# Mutating a minibinder against a DUF4280 domain-containing protein from Bacteroidota

Target sequence: MPKYLTEKTILRCSCSITPGALEVTSQMFYIINGLKVATASDNKPIVNIPCFGNCMQCSPLQPCIPIPLTWEKLSTHFDVNGSKCLTQNSYIRCARGGIISILFVAQETTEEDA

Starting binder: PTPAEVFRRLMIEAAGGSRRRLRRIAKRGYRENRAQYRFVRRYARENPEEAEAVQPQLDQARENMEVARQVIEAADQ

Here is the predicted structure of the unmutated complex.
């Protein structure tokens, strides 16, 4: 069963070796171990989806500026404020060709999407 | 683990046991994180309502720069 994602989840883009951390701004009331639960609305470039340092496939010598599309493989059982929660299986494609996926889940508990 | 600890591991893995490649990867990583730091800092100044939300990203870029610097120093020994 995949675990729910929260802020501080470590993300990786397939086009970079510099990881980043997910930031949650979509809501502040649903908390797991002191961390805000992430939803599909947490998809804004720079704010929610960090820069990943570089992009090996898309750009030469400038910082990664992510262009996130839509979160995929969302929770089937739980949503917050009309947005589906994210899980360990979730990923988001970048318009520049990368796939941004979950490297490490920040919440270590049993809060899982059944 | 922290993003900085993960970054260190990923650089070492990418170097494949070569100290020369590791030094090269770390120098590039330093420059890229410095550029990211400068870019996100400007973004926060231009978007003050998002400044708090992006502050962890600034801190992480600075930590990644320090990790890269440590890797460069180790590779130079």
């Amino acid at each position: 069963m995949p675990k729910y994602l929260t802020e501080k989840t470590i993300l990786r883009c397939s086009c970079s070796i510099t990881p980043g951390a997910l930031e949650v701004t979509s809501q502040m009331f649903y908390i797991i171990n002191g961390l805000k639960v992430a939803t599909a609305s947490d998809n804004k470039p720079i704010v929610n989806i960090p820069c990943f340092g570089n992009c090996m496939q898309c750009s030469p010598l400038q910082p990664c500026i992510p262009i996130p599309l839509t979160w995929e493989k969302l929770s089937t059982h739980f949503d917050v404020n009309g947005s589906k929660c994210l899980t360990q299986n979730s990923y988001i494609r970048c318009a520049r060709g990368g796939i941004i996926s979950i490297l490490f889940v920040a919440q270590e508990t049993t809060e899982e999407d059944a | 683990p922290t993003p900085a600890e993960v970054f260190r591991r990923l650089m070492i893995e990418a170097a494949g046991g070569s100290r020369r490649r590791l030094r090269r990867i770390a120098k590039r990583g330093y420059r890229e994180n410095r550029a990211q730091y400068r870019f996100v800092r400007r973004y926060a100044r231009e978007n003050p309502e998002e400044a708090e939300a992006v502050q962890p990203q600034l801190d992480q870029a600075r930590e990644n720069m320090e990790v890269a610097r440590q890797v460069i120093e180790a590779a130079d020994q």

Nothing here is measured in a lab: every structure and outcome comes from computational prediction.

## Step 1: P to V at position 1, I to M at position 25, Q to H at position 36

Problem: The starting binder is the first parent sequence. Its N-terminal P1 rests on target F104. In helix 2, I25 grazes target I17, and Q36 hydrogen-bonds to the backbone of target C51 and G53. How do the mutations fare?

Solution: They are strongly disfavored by the calculation and dropped. No reliable pose emerges, leaving the cause unclear.

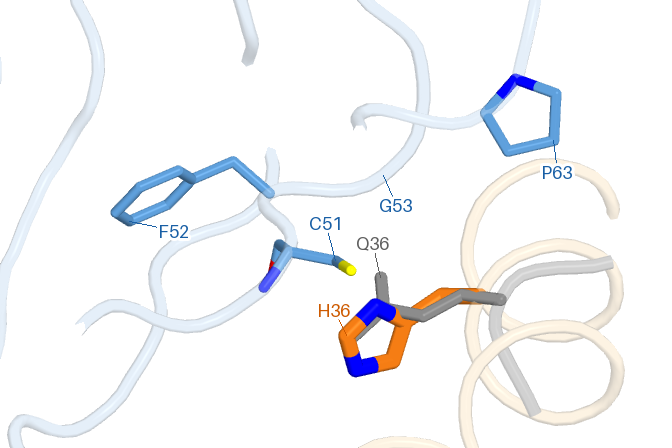
Q to H at position 36 near target C51 and G53, with the old side chain gray, the new orange and target residues blue. Each close-up shows one of several predicted models, with close polar atoms joined by dashes; the text counts only contacts that most of the models share.

## Step 2: P to L at position 1, L to W at position 10, V to L at position 54

Problem: Binder P1, L10 (helix 1) and V54 (helix 3) touch target F104, I17 and I46, respectively. What do larger side chains do?

Solution: They are predicted to weaken binding greatly, so the parent stays. The placement is uncertain, and crowding is only a guess.

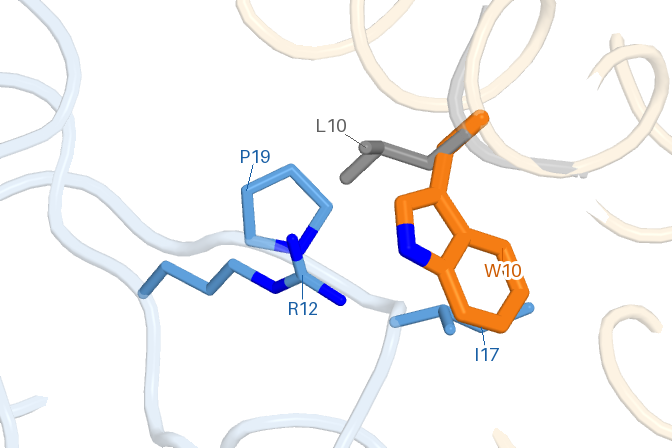
L to W at position 10, overlaid on the parent's pose near target I17 and P19.

## Step 3: P to S at position 1, E to A at position 32

Problem: Binder P1 meets target F104, and E32 in helix 2 lies against target N54. What do smaller residues do?

Solution: The variant is a much poorer predicted binder and is discarded. Binder A32 packs against target G53 and N54, but S1 only brushes target I10. Losing the nonpolar contact with target F104 may be the cost.

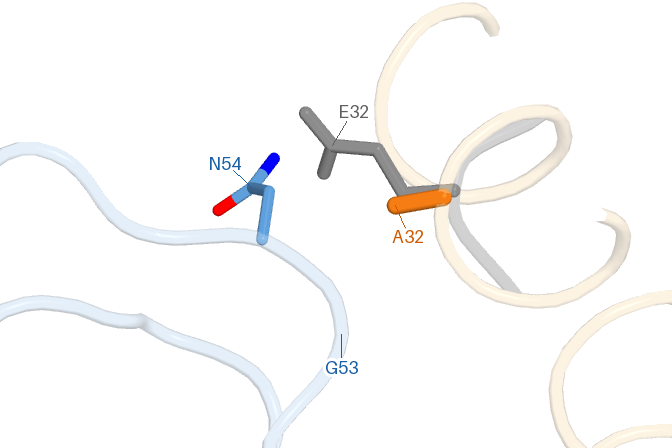
E to A at position 32, beside target G53 and N54.

## Step 4: V to I at position 6, L to N at position 10, A to T at position 53

Problem: In helix 1, binder V6 touches target P19 and F104, and L10 touches target I17. Binder A53, in helix 3, skims target E23, T25 and V47. What changes?

Solution: Predicted binding is about the same, and the parent stays. Binder I6 adds target I10 and L103, N10 hydrogen-bonds to target I17's backbone, and T53 meets target E23. Binder F7 loses target P19, perhaps offsetting these gains.

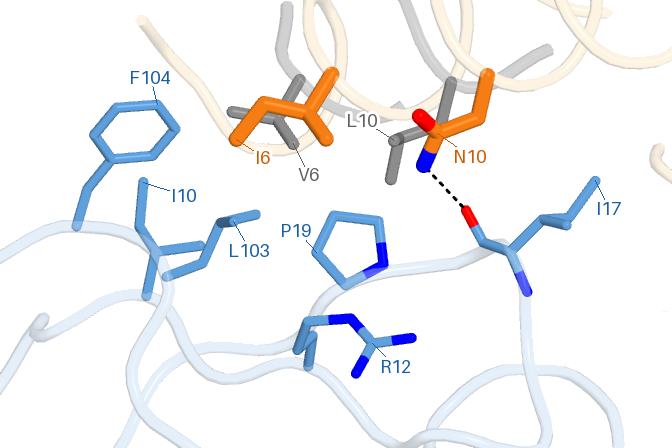
V to I at position 6 and L to N at position 10, near target I10, I17, P19 and F104.

## Step 5: A to L at position 35, Q to E at position 36, V to I at position 54

Problem: Binder A35 grazes target P63, Q36 bonds to the target backbone, and V54 touches target I46. What is the effect?

Solution: The mutations are predicted to diminish binding sharply and are dropped. Binder L35 gains little, and I54 reaches target V47 as Y43 loses it. Binder E36 keeps the bond to target G53 but not C51, plausibly because glutamate lacks glutamine's hydrogen-bond donor.

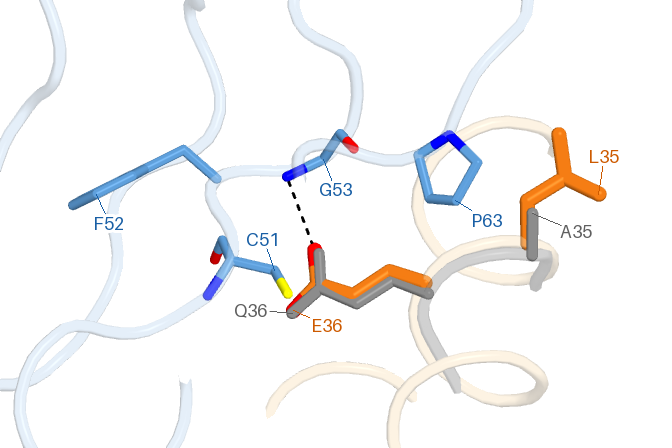
Q to E at position 36 and A to L at position 35, near target C51, G53 and P63.

## Step 6: A to P at position 35, Q to R at position 57

Problem: Binder A35 lies near target P63, while Q57 in helix 3 hydrogen-bonds to the backbone of target I46 and C51. How does this pair fare?

Solution: It is disfavored by the calculation, so the parent stands. Binder P35 packs against target P63, and R57 bonds to the backbone of target A21, I46, V47 and N48. Losing the bond to target C51, or straining helix 2 with proline, may outweigh these additions.

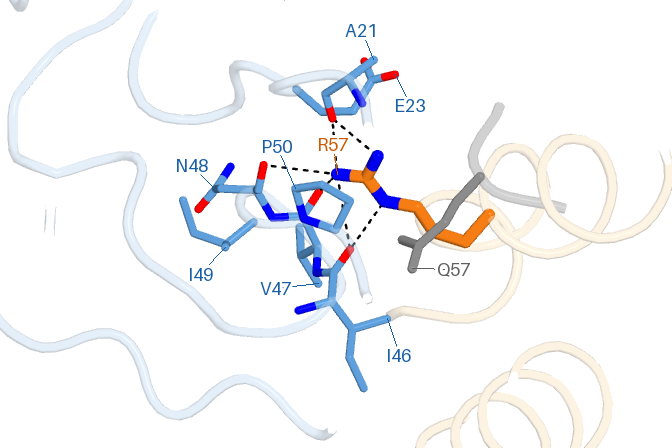
Q to R at position 57, near target A21, I46, V47 and N48.

## Step 7: E to Q at position 32, V to G at position 40, E to I at position 50

Problem: Binder E32 touches target N54, V40 in helix 2 brushes target C51, and E50 in helix 3 meets target V47. What happens?

Solution: A far poorer predicted binder results and is set aside. No dependable pose shows why, though glycine can destabilize a helix.

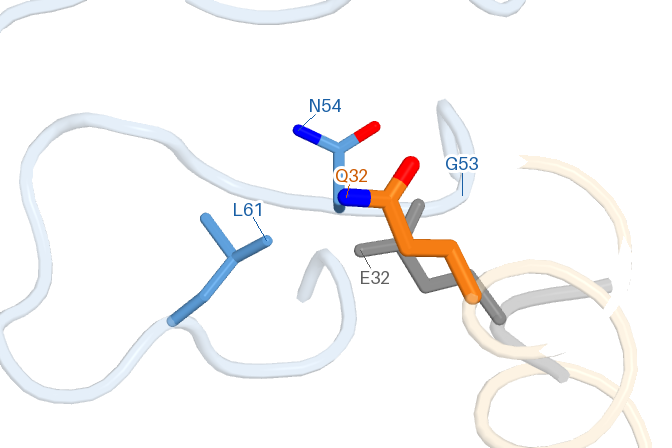
E to Q at position 32, near target G53, N54 and L61.

## Step 8: P to R at position 3, Q to L at position 36, Y to H at position 43

Problem: Binder P3 in helix 1 touches target I10, Q36 bonds to the target backbone, and Y43 in helix 2 covers target I46 and V47. What follows?

Solution: The calculation strongly disfavors the set, which is dropped. Binder R3 moves to target P19 and G20, H43 keeps only target I46, and L36 packs against target C51 and P63. Both binder positions 36 and 57 lose their bonds to target C51, a likely cost.

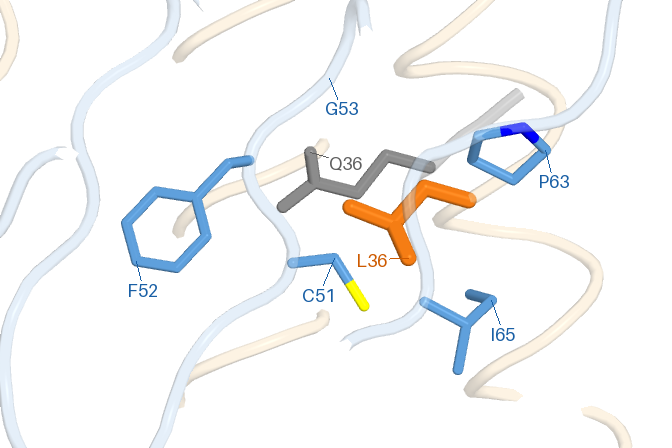
Q to L at position 36, near target C51, G53 and P63.

## Step 9: F to Q at position 7, E to S at position 32, F to L at position 39

Problem: Binder F7 (helix 1) touches target T18 and P19, and E32 meets target N54. Binder F39 (helix 2) spans target I46, C51, P63 and I65. How do the replacements compare?

Solution: They are predicted to weaken binding greatly and are not kept. Binder S32 bonds to target N54's backbone, but Q7 loses target T18, L39 loses target C51 and P63, and Q36 releases target G53. These combined losses may be responsible.

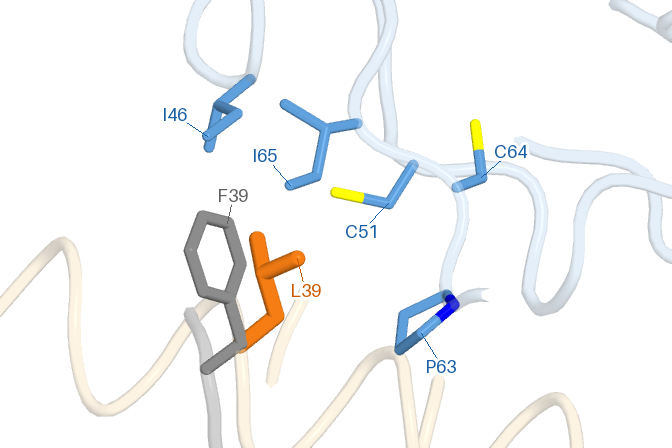
F to L at position 39, near target I46, C51 and I65.

## Step 10: E to A at position 32, E to Y at position 50

Problem: Binder E32 and E50 lie against target N54 and V47, respectively. What does replacing both charges do?

Solution: It is predicted to boost binding, and the variant becomes the parent sequence. Binder A32 adds target G53, while Y50 offers target V47 a ring that probably suits its nonpolar side chain. Since A32 also appears in step 3, that loss more likely reflects binder S1.

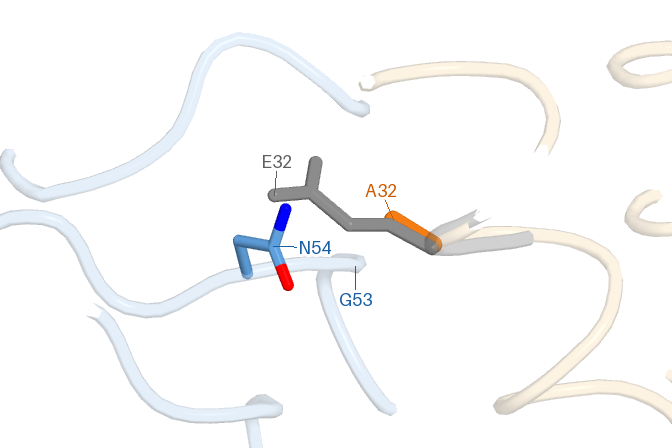
E to A at position 32, beside target G53 and N54.

## Step 11: N to Q at position 33, Q to K at position 36, A to I at position 53

Problem: Binder N33 in helix 2 grazes target T18, Q36 bonds to target C51 and G53, and A53 skims target E23. What do longer side chains bring?

Solution: This is a poorer predicted binder, so the parent stays. Binder Q33 hydrogen-bonds to target T18, and I53 meets target E23. Binder K36 bonds to target C51 but not G53, perhaps because lysine's side chain cannot accept hydrogen bonds.

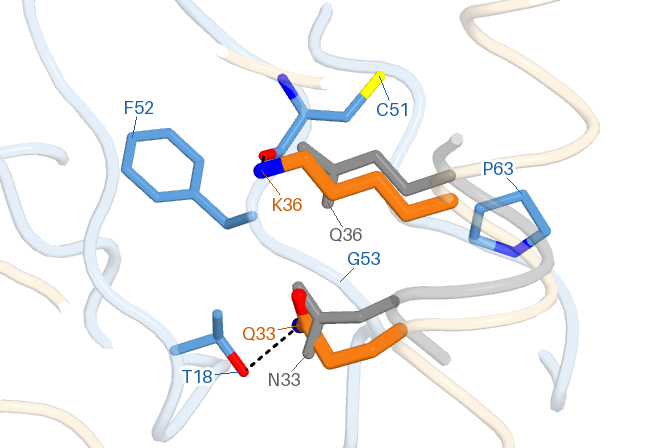
Q to K at position 36 and N to Q at position 33, near target T18, C51 and G53.

## Step 12: P to L at position 3, V to I at position 6, G to E at position 29

Problem: Binder P3 touches target I10, and V6 touches target P19 and F104. Binder G29, in helix 2, has no lasting contact. What is the result?

Solution: The mutations are predicted to strengthen binding and join the parent sequence. Binder L3 adds target P19 and G20, and I6 adds target I10. Binder E29 packs against target I17 and hydrogen-bonds to target T18 and N54. Fuller packing and new bonds may both help, although binder Q36 releases target G53.

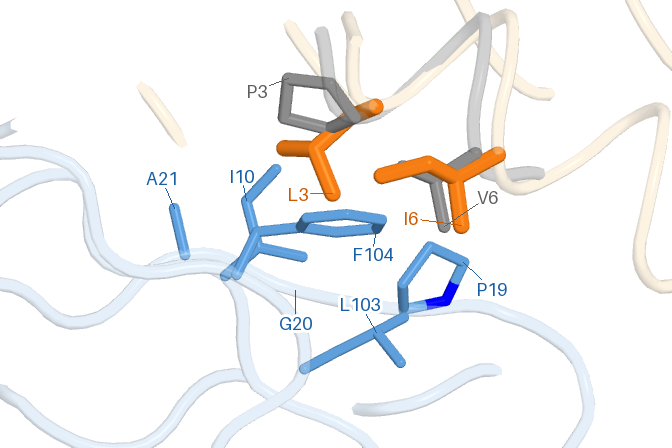
V to I at position 6 and P to L at position 3, near target I10, P19, G20 and F104.

## Step 13: L to N at position 10, N to Q at position 33, A to T at position 53

Problem: Binder L10 now touches target I17 and P19, N33 bonds to target T18, and A53 skims target E23. How do these mutations fare?

Solution: The calculation favors them, and all are carried forward. Binder N10 bonds to target I17's backbone, Q33 holds target T18, and T53 meets target E23. Binder I6 gains target L103, and Q36 regains target G53. N10 and T53 also appear in the neutral step 4, so any benefit may depend on the surrounding binder residues.

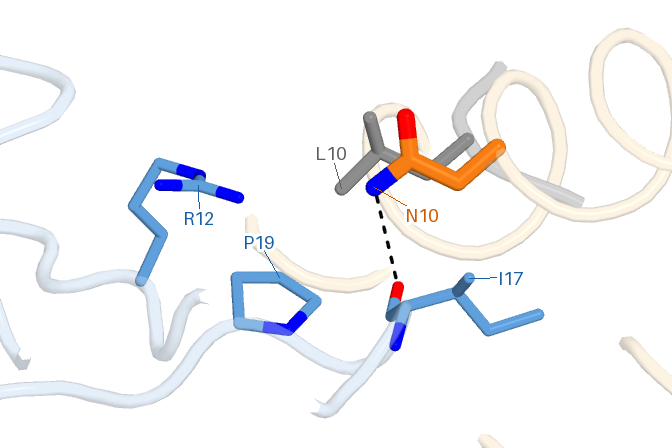
L to N at position 10, near target I17 and P19.

## Step 14: I to V at position 6, F to Y at position 7, V to G at position 40

Problem: Binder I6 spans target I10, P19, L103 and F104, F7 touches target T18, and V40 brushes target I46 and C51. What happens?

Solution: Predicted binding diminishes sharply, and the parent stands. Binder Y7 adds target P19, but V6 loses target I10 and L103, and G40 makes no lasting contact. Thinner packing or a less stable helix could explain it.

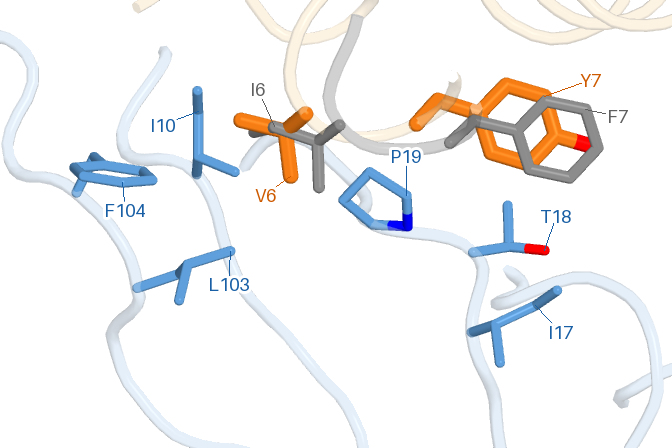
I to V at position 6 and F to Y at position 7, near target I10, T18, P19 and L103.

## Step 15: P to L at position 1, F to V at position 39

Problem: Binder P1 rests on target F104, and F39 on target I46, C51 and I65. What do the replacements do?

Solution: Predicted binding is essentially unchanged, so the parent stays. Binder L1 keeps target F104, while V39 only grazes target I46. Binder V40 now packs against target I46 and may compensate.

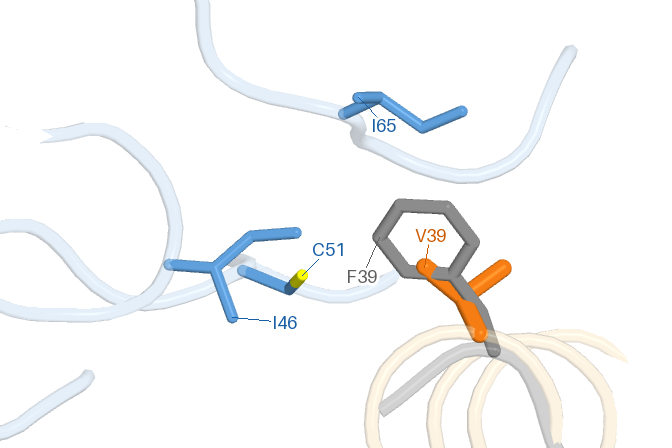
F to V at position 39, near target I46, C51 and I65.

## Step 16: N to L at position 10, A to D at position 35, Y to E at position 43

Problem: Binder N10 bonds to target I17's backbone, A35 meets target P63, and Y43 covers target I46 and V47. What is the effect?

Solution: The set is heavily disfavored by the calculation and dropped. The pose shifts, and binder L10 trades the hydrogen bond for contact with target P19. Binder D35 and E43 lose steady contact, probably because charges suit these nonpolar surfaces poorly.

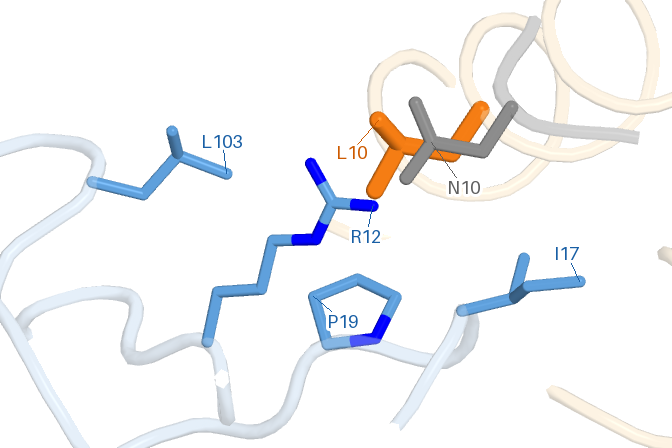
N to L at position 10, near target I17 and P19.

## Step 17: I to H at position 6, E to R at position 29

Problem: Binder I6 covers target I10, P19, L103 and F104, while E29 touches target I17 and bonds to target N54. How does this pair fare?

Solution: It gives a far poorer predicted binder and is discarded. Binder H6 keeps only target F104, R29 loses the bond to target N54, and N10 leaves target I17. Polar histidine may fit the hydrophobic patch badly, though neither mutation is tested alone.

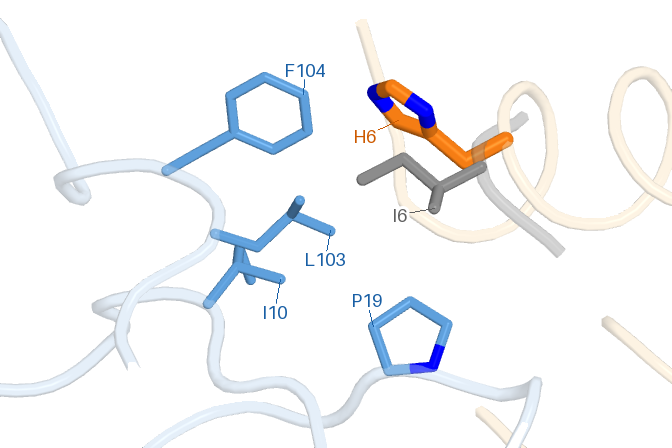
I to H at position 6, near target I10, P19, L103 and F104.

## What this target wants

The best design comes from step 13, combining the mutations of steps 10, 12 and 13. It is a far better predicted binder than the start, with a confidently modelled interface.

Final binder: PTLAEIFRRNMIEAAGGSRRRLRRIAKREYRAQRAQYRFVRRYARENPEYAETVQPQLDQARENMEVARQVIEAADQ

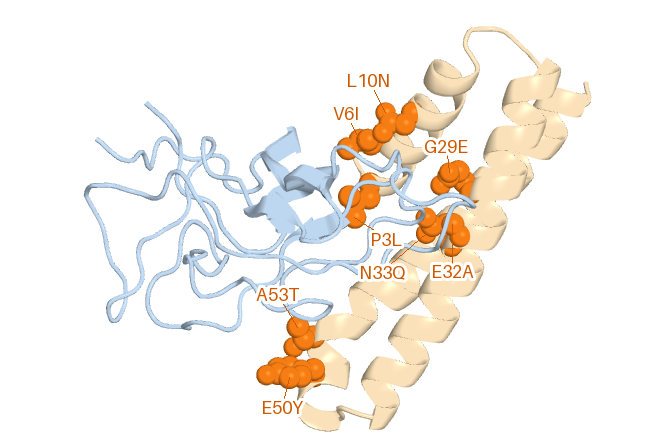
The final complex, with the target pale blue, the binder pale orange and side chains differing from the start as orange spheres.

The predictions favor nonpolar side chains on two target patches. Binder P1, L3 and I6 cover the one around target I10, P19, L103 and F104. Binder Y43, Y50 and V54 cover target I46 and V47. Binder F39 also contributes there, though its ring appears dispensable.

They also favor hydrogen bonds: binder N10, Q36 and Q57 to the target backbone, E29 to target N54, and Q33 to target T18. Small binder residues suit target G53 and N54 (A32), P63 (A35) and E23 (T53).

Every variant replacing binder Q36 is disfavored. So are those with glycine at binder position 40, serine at 1, histidine at 6, or acidic residues at 35 and 43. Because the mutations always come in groups, each single-position preference remains an inference.